# A nanobody against a SnoaL-like protein from Steccherinum ochraceum

The target is a SnoaL-like domain-containing protein from the fungus Steccherinum ochraceum. Its site is largely helical, with neighbouring loops, and mixes methionine-rich surface with polar side chains. Nothing here is measured: every structure and outcome is a computed prediction.

Target sequence: MSGSTDAPNTPSLQLQAFLRWADAMTVKQDPVALAASVTEDFQYQSLPKSTGLPARDKASFVEYASSLMAMMSDFKSDIHEVIETDDTITVHASGQATSITGALYANEYIIIVHVAKQADGEYKLSSMKEFVDSKGMTEFMAAETKRQQERAAQAAA

Starting nanobody: QVQLVESGGGLVQPGGSLRLSCAASGFTSDIILSAWFRQAPGKEREGVSWLKEAKDKATYVDSVKDRFTISRHNANNTVYLQMNMLKPEDTAIYYCAANVPDLDNPPNPFFTYWGQGTQVTVSS

Folding the sequences together gives this model.
């Protein structure tokens, strides 16, 4: 078949599944597309665990991601390295976005995903662990909380 | 005392229209995401439509796309769901939801407030 995933410069079917997830998260910012990119038994974990963020099943993850998509805009990402096995993809990436208060969030990630082949031959993500720079994340979340509280107080005045 | 108050449900024939309303009051934080969910008999609650408040951008599940419209009226702090070309499979209790950030609370960095639900029945 012409233009198949076996062609040079074409991402593997497995990597295409990750890229669909990334597109749903950053370009489309679409919870329907996001839900379609993962399996029904999907499991998500933000790391390191010391941040206190819980493990999430599909429904909880889509809900959490929808809130992030509503709070953040102007997503930009840069993939630095991809390491693939048959069913596991590890991605080193950095990214940035702007919050509803105008603040810039930037972080660096190691993302480990497992993929599962579906009956139609396409792949979906079955799990994701997203390791972040926890200092950057924690400092941003604390500062953004104060900014949003100040914004809400001004709107009420 | 945060409140979401839903109205506009009812009985309608196939092909008909209804407009659901969700009036928000008592919020001391910005609502970042408004949504409509529905729960049909014997089924789990499912998302129907989302409105990213800061961007005024809507998303819909495929089954309602081009028939349902979510919108916001800032003057009365009310979110609407206009439902056109209603089908029997749209029969459900419809719930509005409003999401606010609580980012210093890692177990629950976003908190969702729910309305009480309003029944929509589509039958001949």
């Amino acid at each position: 078949m012409s233009g198949s995933t076996d062609a040079p410069n074409t991402p593997s079917l497995q990597l295409q599944a990750f890229l669909r997830w990334a597109d749903a998260m950053t370009v489309k910012q679409d919870p329907v597309a996001l839900a379609a990119s993962v399996t029904e038994d999907f499991q998500y974990q933000s790391l390191p665990k010391s941040t206190g963020l819980p493990a999430r099943d599909k429904a909880s993850f889509v809900e959490y991601a929808s809130s992030l998509m509503a709070m953040m805009s102007d997503f930009k990402s840069d993939i630095h390295e991809v390491i693939e096995t048959d069913d596991t993809i590890t991605v080193h990436a950095s990214g940035q976005a702007t919050s509803i208060t105008g603040a810039l969030y930037a972080n660096e990630y190691i993302i480990i995903v497992h993929v599962a082949k579906q009956a139609d031959g396409e792949y979906k993500l079955s799990s994701m662990k997203e390791f972040v720079d926890s200092k950057g994340m924690t400092e941003f979340m604390a500062a953004e909380t104060k900014r949003q509280q100040e914004r809400a107080a001004q709107a009420a005045a | 005392q945060v409140q979401l108050v839903e109205s506009g449900g009812g009985l309608v024939q196939p092909g008909g229209s209804l407009r659901l309303s969700c009036a928000a009051s008592g919020f001391t934080s910005d609502i970042i995401l408004s949504a409509w969910f529905r729960q049909a008999p014997g089924k789990e609650r499912e998302g129907v439509s989302w409105l990213k408040e800061a961007k005024d951008k809507a998303t819909y599940v495929d089954s309602v796309k081009d028939r349902f419209t979510i919108s916001r009226h800032n003057a009365n702090n009310t979110v609407y769901l206009q439902m056109n070309m209603l089908k029997p499979e749209d029969t459900a209790i419809y719930y509005c939801a409003a999401n606010v950030p609580d980012l210093d609370n890692p177990p629950n960095p976003f908190f969702t407030y729910w309305g009480q639900g309003t029944q929509v029945t589509v039958s001949s």

Residues are numbered sequentially along each chain, without an antibody numbering scheme. Each variant is made from the running best, initially the starting design, and compared with it.

## CDR3 and CDR1 along the target's helices

The first variant combines L103P and F110R in CDR3. The binder's Leu103 lies against target Met71, Met141 and Glu144, and its Phe110 against target Tyr64, Ser67, Leu68 and Met71. Predicted affinity after these edits stands far below that of the running best. The complex cannot be modelled reliably, perhaps because two hydrophobic contacts are disturbed at once.

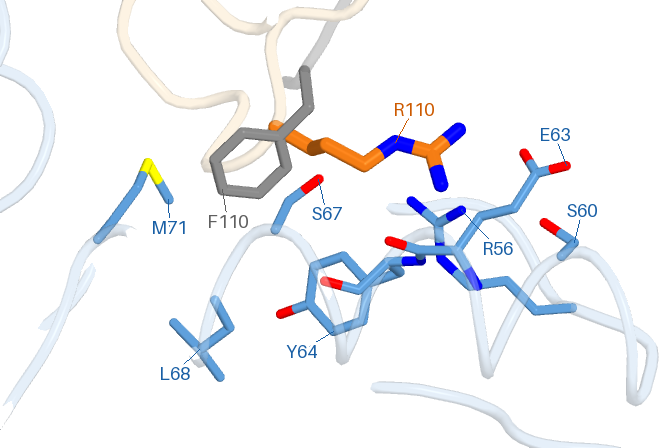
F110R beside target Tyr64, Ser67, Leu68 and Met71, with the old side chain gray, the new one orange and target residues blue. The close-ups each come from a single predicted structure, whose polar contacts are dashed; the text follows the consensus of the predictions, so the two can differ.

Next comes F110R alone, replacing the same ring on the target's Tyr64–Met71 stretch. Swapping it in is expected to leave a much weaker binder, again without a dependable placement. This edit is therefore sufficient for a large loss, probably because a charged guanidinium is costly to bury on such a nonpolar patch.

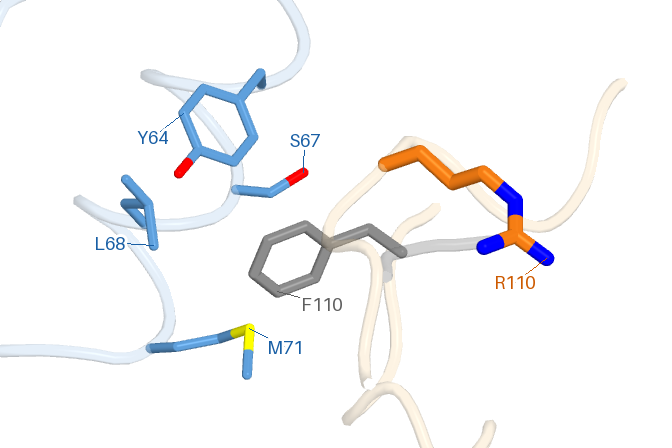
F110R with target Tyr64, Ser67, Leu68 and Met71.

In CDR1, I32Y replaces an isoleucine that rests on target Ser67. With it, the binder is predicted to hold the target far less firmly. No trustworthy arrangement emerges, but I suspect there is too little room beside the helix for a tyrosine ring.

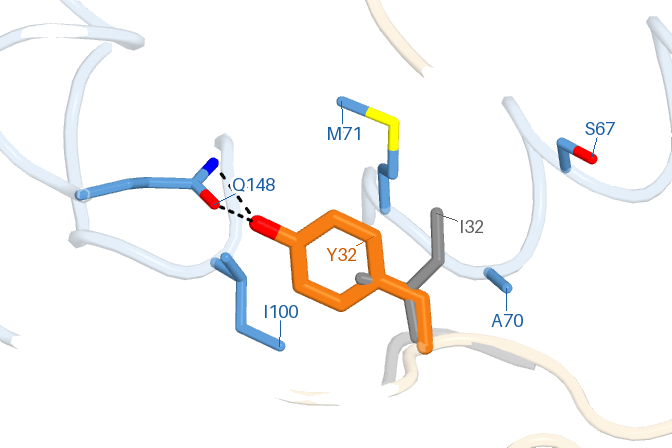
I32Y near target Ser67, Ala70 and Met71.

S29R and L103I come together. The binder's Ser29 only grazes target Ala152, while its Leu103 meets target Met71, Met141 and Glu144. The change is computed to hurt binding badly, and the binder's position becomes uncertain. Isoleucine branches nearer the backbone and may fit differently, but the arginine could equally be responsible.

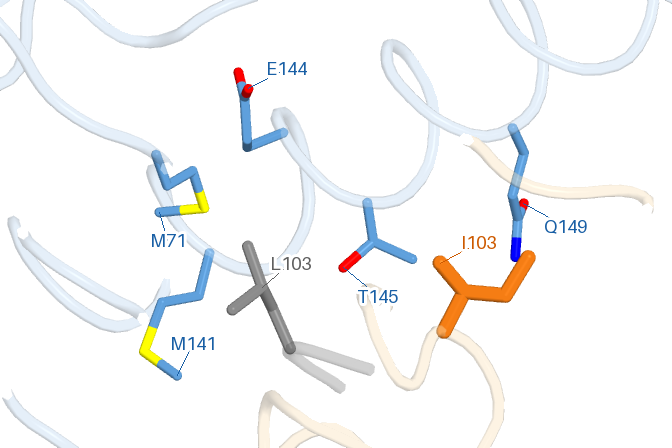
L103I overlaid on the earlier design's pose, with target Met71, Met141 and Glu144.

D30Y and P106V alter the binder's Asp30, which forms a salt bridge with target Arg151, and its Pro106, which sits against target Gly52. If both are introduced, the predicted verdict is severe impairment, with no convincing complex. Tyrosine cannot supply the charge pairing and valine lacks proline's backbone constraint, so either could account for it.

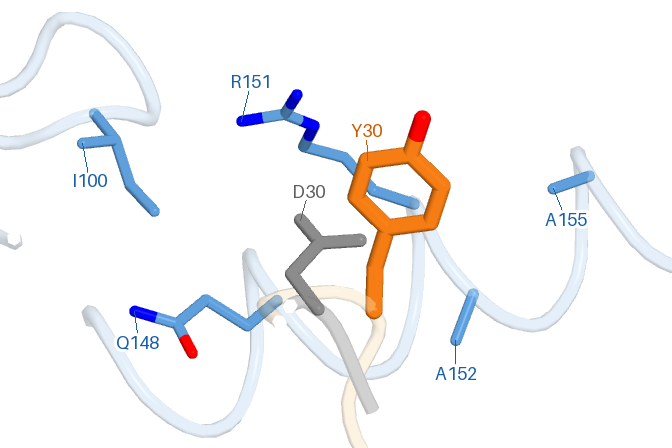
D30Y near target Gln148, Arg151 and Ala152.

D104N turns the CDR3 aspartate touching target Thr145 into its amide. Modelled affinity falls far below that of the running best, and the binding geometry is left unresolved. The contact does not explain so large an effect from so similar a shape. The carboxylate may matter for overall electrostatics or for the loop's conformation.

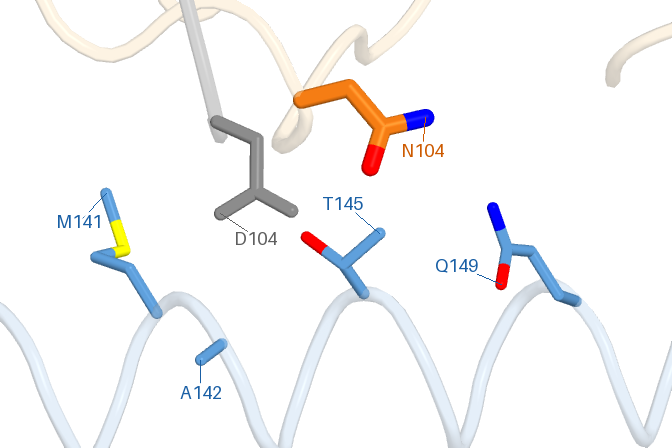
D104N with target Met141, Ala142, Thr145 and Gln149.

A54I enlarges a CDR2 alanine that touches target Ile100, and the accompanying L103V shortens the leucine against target Met71, Met141 and Glu144. Swapping in the pair is predicted to give a much weaker binder, which cannot be positioned with confidence. Crowding at 54 and lost reach at 103 are both plausible, and this variant cannot separate them.

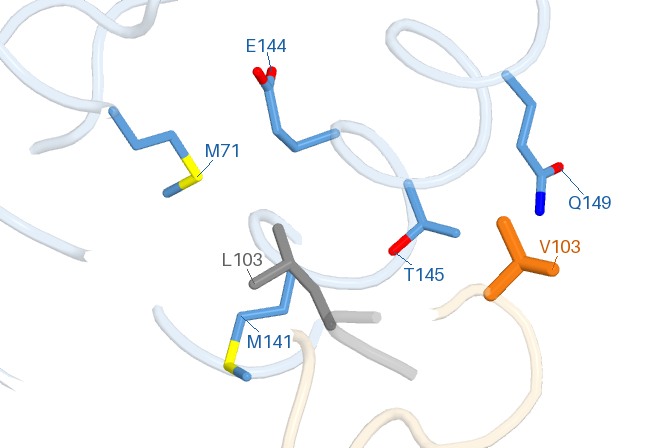
L103V overlaid on the earlier design's pose, with target Met71, Met141 and Glu144.

P109F replaces the CDR3 proline nestled against target Leu53 and Tyr64. With this edit, the modelled hold on the target is far looser, and no credible docked structure results. Hydrophobicity alone seems insufficient here: proline's compact ring may both fit the surface and set the backbone for neighbouring Phe110.

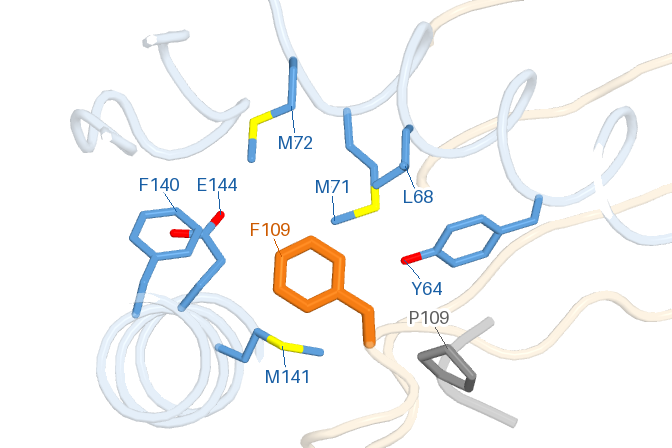
P109F with target Tyr64, Leu68 and Met71.

T59V changes the CDR2 threonine touching target Pro31, while L103F puts a ring in place of the leucine on target Met71, Met141 and Glu144. The change is predicted to hurt binding, though less drastically than the preceding variants. Val59 still touches Pro31, but Phe103 retains only Met141. The binder's Pro106 also leaves target Gly52, and its Thr112 gains a hydrogen bond to target Glu63. This suggests that CDR3 shifts to accommodate the ring, although neither edit is tested alone.

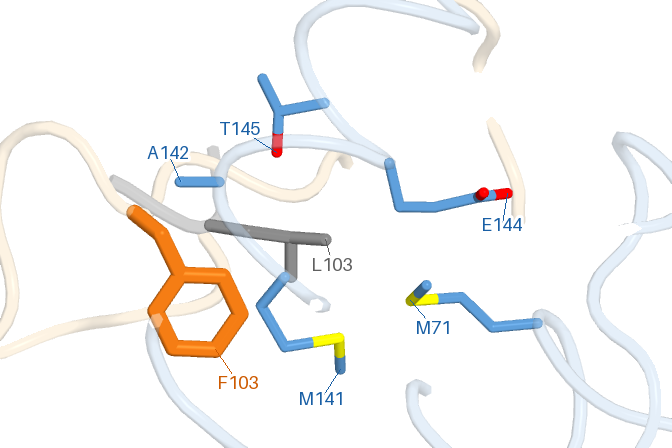
L103F with target Met71, Met141, Glu144 and Thr145.

L33Q makes polar the CDR1 leucine that covers target Ser66 and Ala70. If it is introduced, the computed verdict is a large impairment, with no reliable model of the interface. These small target residues probably suit a nonpolar cover, whereas an amide would shed water without finding adequate hydrogen-bond partners.

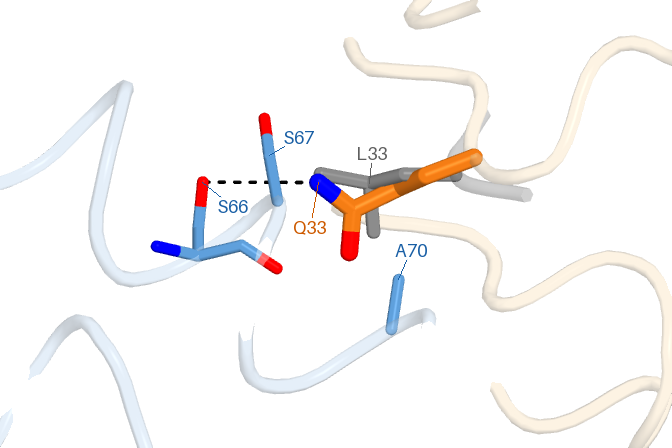
L33Q with target Ser66, Ser67 and Ala70.

## The CDR1 rim and CDR2

S29V replaces the binder serine that skims target Ala152. Predicted affinity stands above that of the running best, so this variant takes its place. Val29 makes the same marginal contact, and the interface offers no clear explanation for the gain.

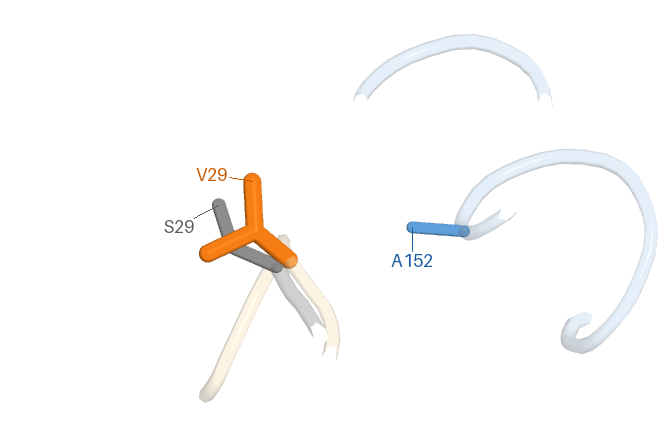
S29V beside target Ala152.

V29D now changes that valine, still just brushing target Ala152, together with K52A. The binder's Lys52 hydrogen-bonds to the backbone of target Gln29 and lies against target Met69 and Ala70. Swapping in both is expected to leave a stronger binder, and they are carried forward.

Asp29 lightly touches target Gln149 and Ala152, and Ala52 keeps only Ala70. However, the binder's Lys57 now hydrogen-bonds to the backbone of target Lys28 and Gln29, and its Thr59 reaches target Val32. Removing one lysine may let another engage that backbone, though the credit cannot be divided between the edits.

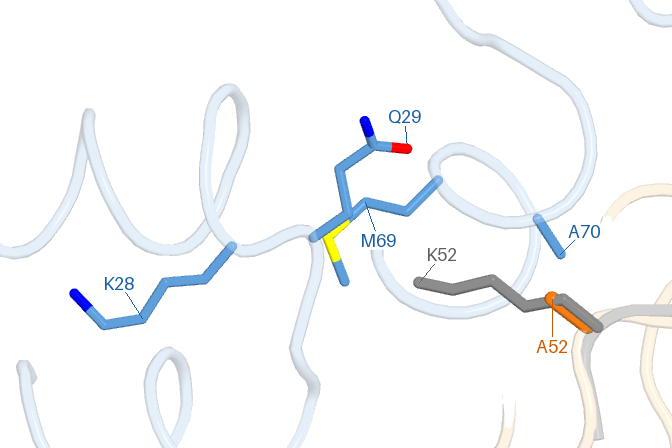
K52A with target Lys28, Gln29, Met69 and Ala70.

## Around CDR3 and CDR1

L103Q and P106E place polar side chains where the binder's leucine meets target Met71, Met141 and Glu144, and its proline meets target Gly52 and Leu53. With them, the binder is predicted to hold the target much less firmly, and its placement is uncertain. Both contacts are largely nonpolar, so the cost of burying either new group could be the cause.

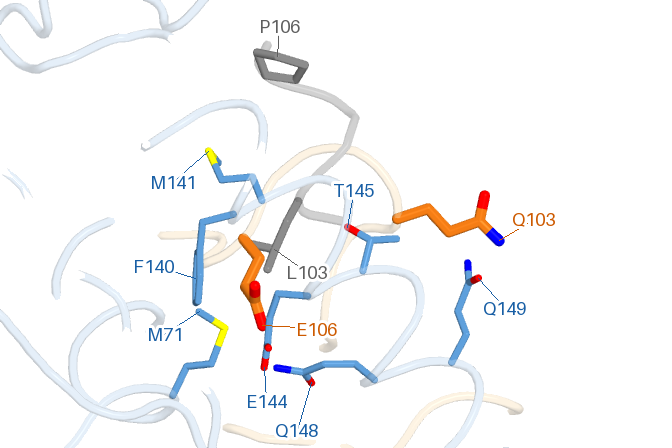
P106E and L103Q overlaid on the earlier design's pose, with target Met71, Met141 and Glu144.

D29L replaces the aspartate at the fringe of target Gln149 and Ala152, while F111L changes a CDR3 residue with no persistent target contact. The change is computed to help binding, and this becomes the running best. Leu29 settles against Gln149, whereas Leu111 still has no steady partner. The firmer rim contact may contribute, but so could an indirect effect of Leu111 on CDR3.

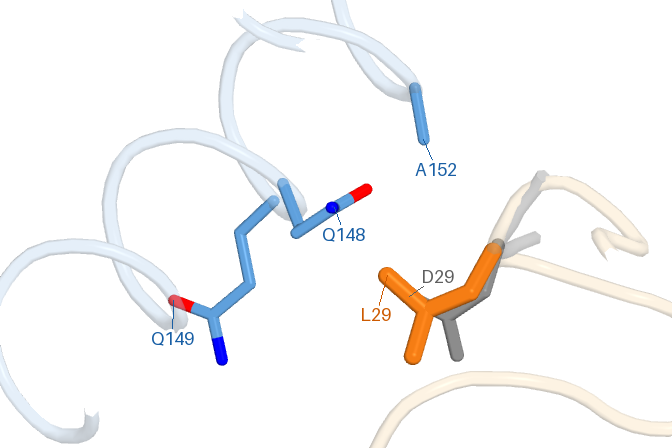
D29L with target Gln148, Gln149 and Ala152.

L33K puts a charge in place of the leucine over target Ser66 and Ala70, and P107V replaces a proline that just brushes target Gly52, Pro54 and Arg56. If both are introduced, the predicted verdict is severe impairment, without a dependable complex. As with L33Q, losing the nonpolar cover is a likely cause, although the missing proline may also matter.

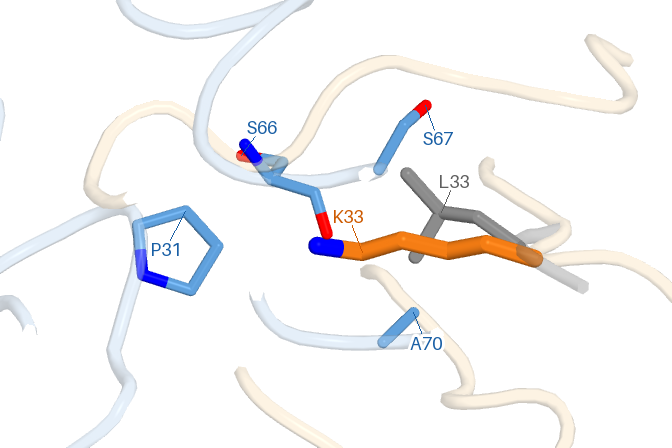
L33K overlaid on the earlier design's pose, with target Ser66, Ser67 and Ala70.

## What the target wants

The overall best design carries S29L, K52A and F111L relative to the start. It is predicted to bind far better than the starting nanobody, with a confidently modelled interface.

Final nanobody: QVQLVESGGGLVQPGGSLRLSCAASGFTLDIILSAWFRQAPGKEREGVSWLAEAKDKATYVDSVKDRFTISRHNANNTVYLQMNMLKPEDTAIYYCAANVPDLDNPPNPFLTYWGQGTQVTVSS

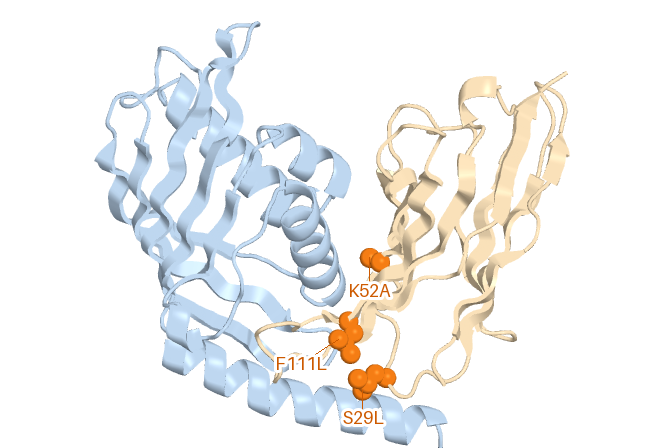
The final complex, with the target pale blue, the binder pale orange and side chains that differ from the start as orange spheres.

The predictions favor a hydrophobic centre on the binder: aromatic Phe110 on the target's Tyr64–Met71 stretch, compact Pro109 beside it, and aliphatic Ile32 and Leu33 over target Ser66, Ser67 and Ala70. They also favor Asp104 over its amide. Leu103 on the target's methionines, Pro106 on target Gly52 and the salt bridge from binder Asp30 to target Arg151 look worth keeping, though these positions are only edited in pairs.

Other contacts are never directly tested. The binder's Trp50 covers target Pro31 and Val32, its Asn99 hydrogen-bonds to target Ser67, and its Lys55 to target Gln29 and the backbone of Met69 and Met72.

The modelled room for change lies at the edges: leucine at binder position 29, alanine at 52 with Lys57 reaching the target's backbone, and leucine at 111, each introduced alongside another edit. The predictions argue against charge at 110, polar groups at 33, large rings at 32 or 109, and neutralizing Asp104.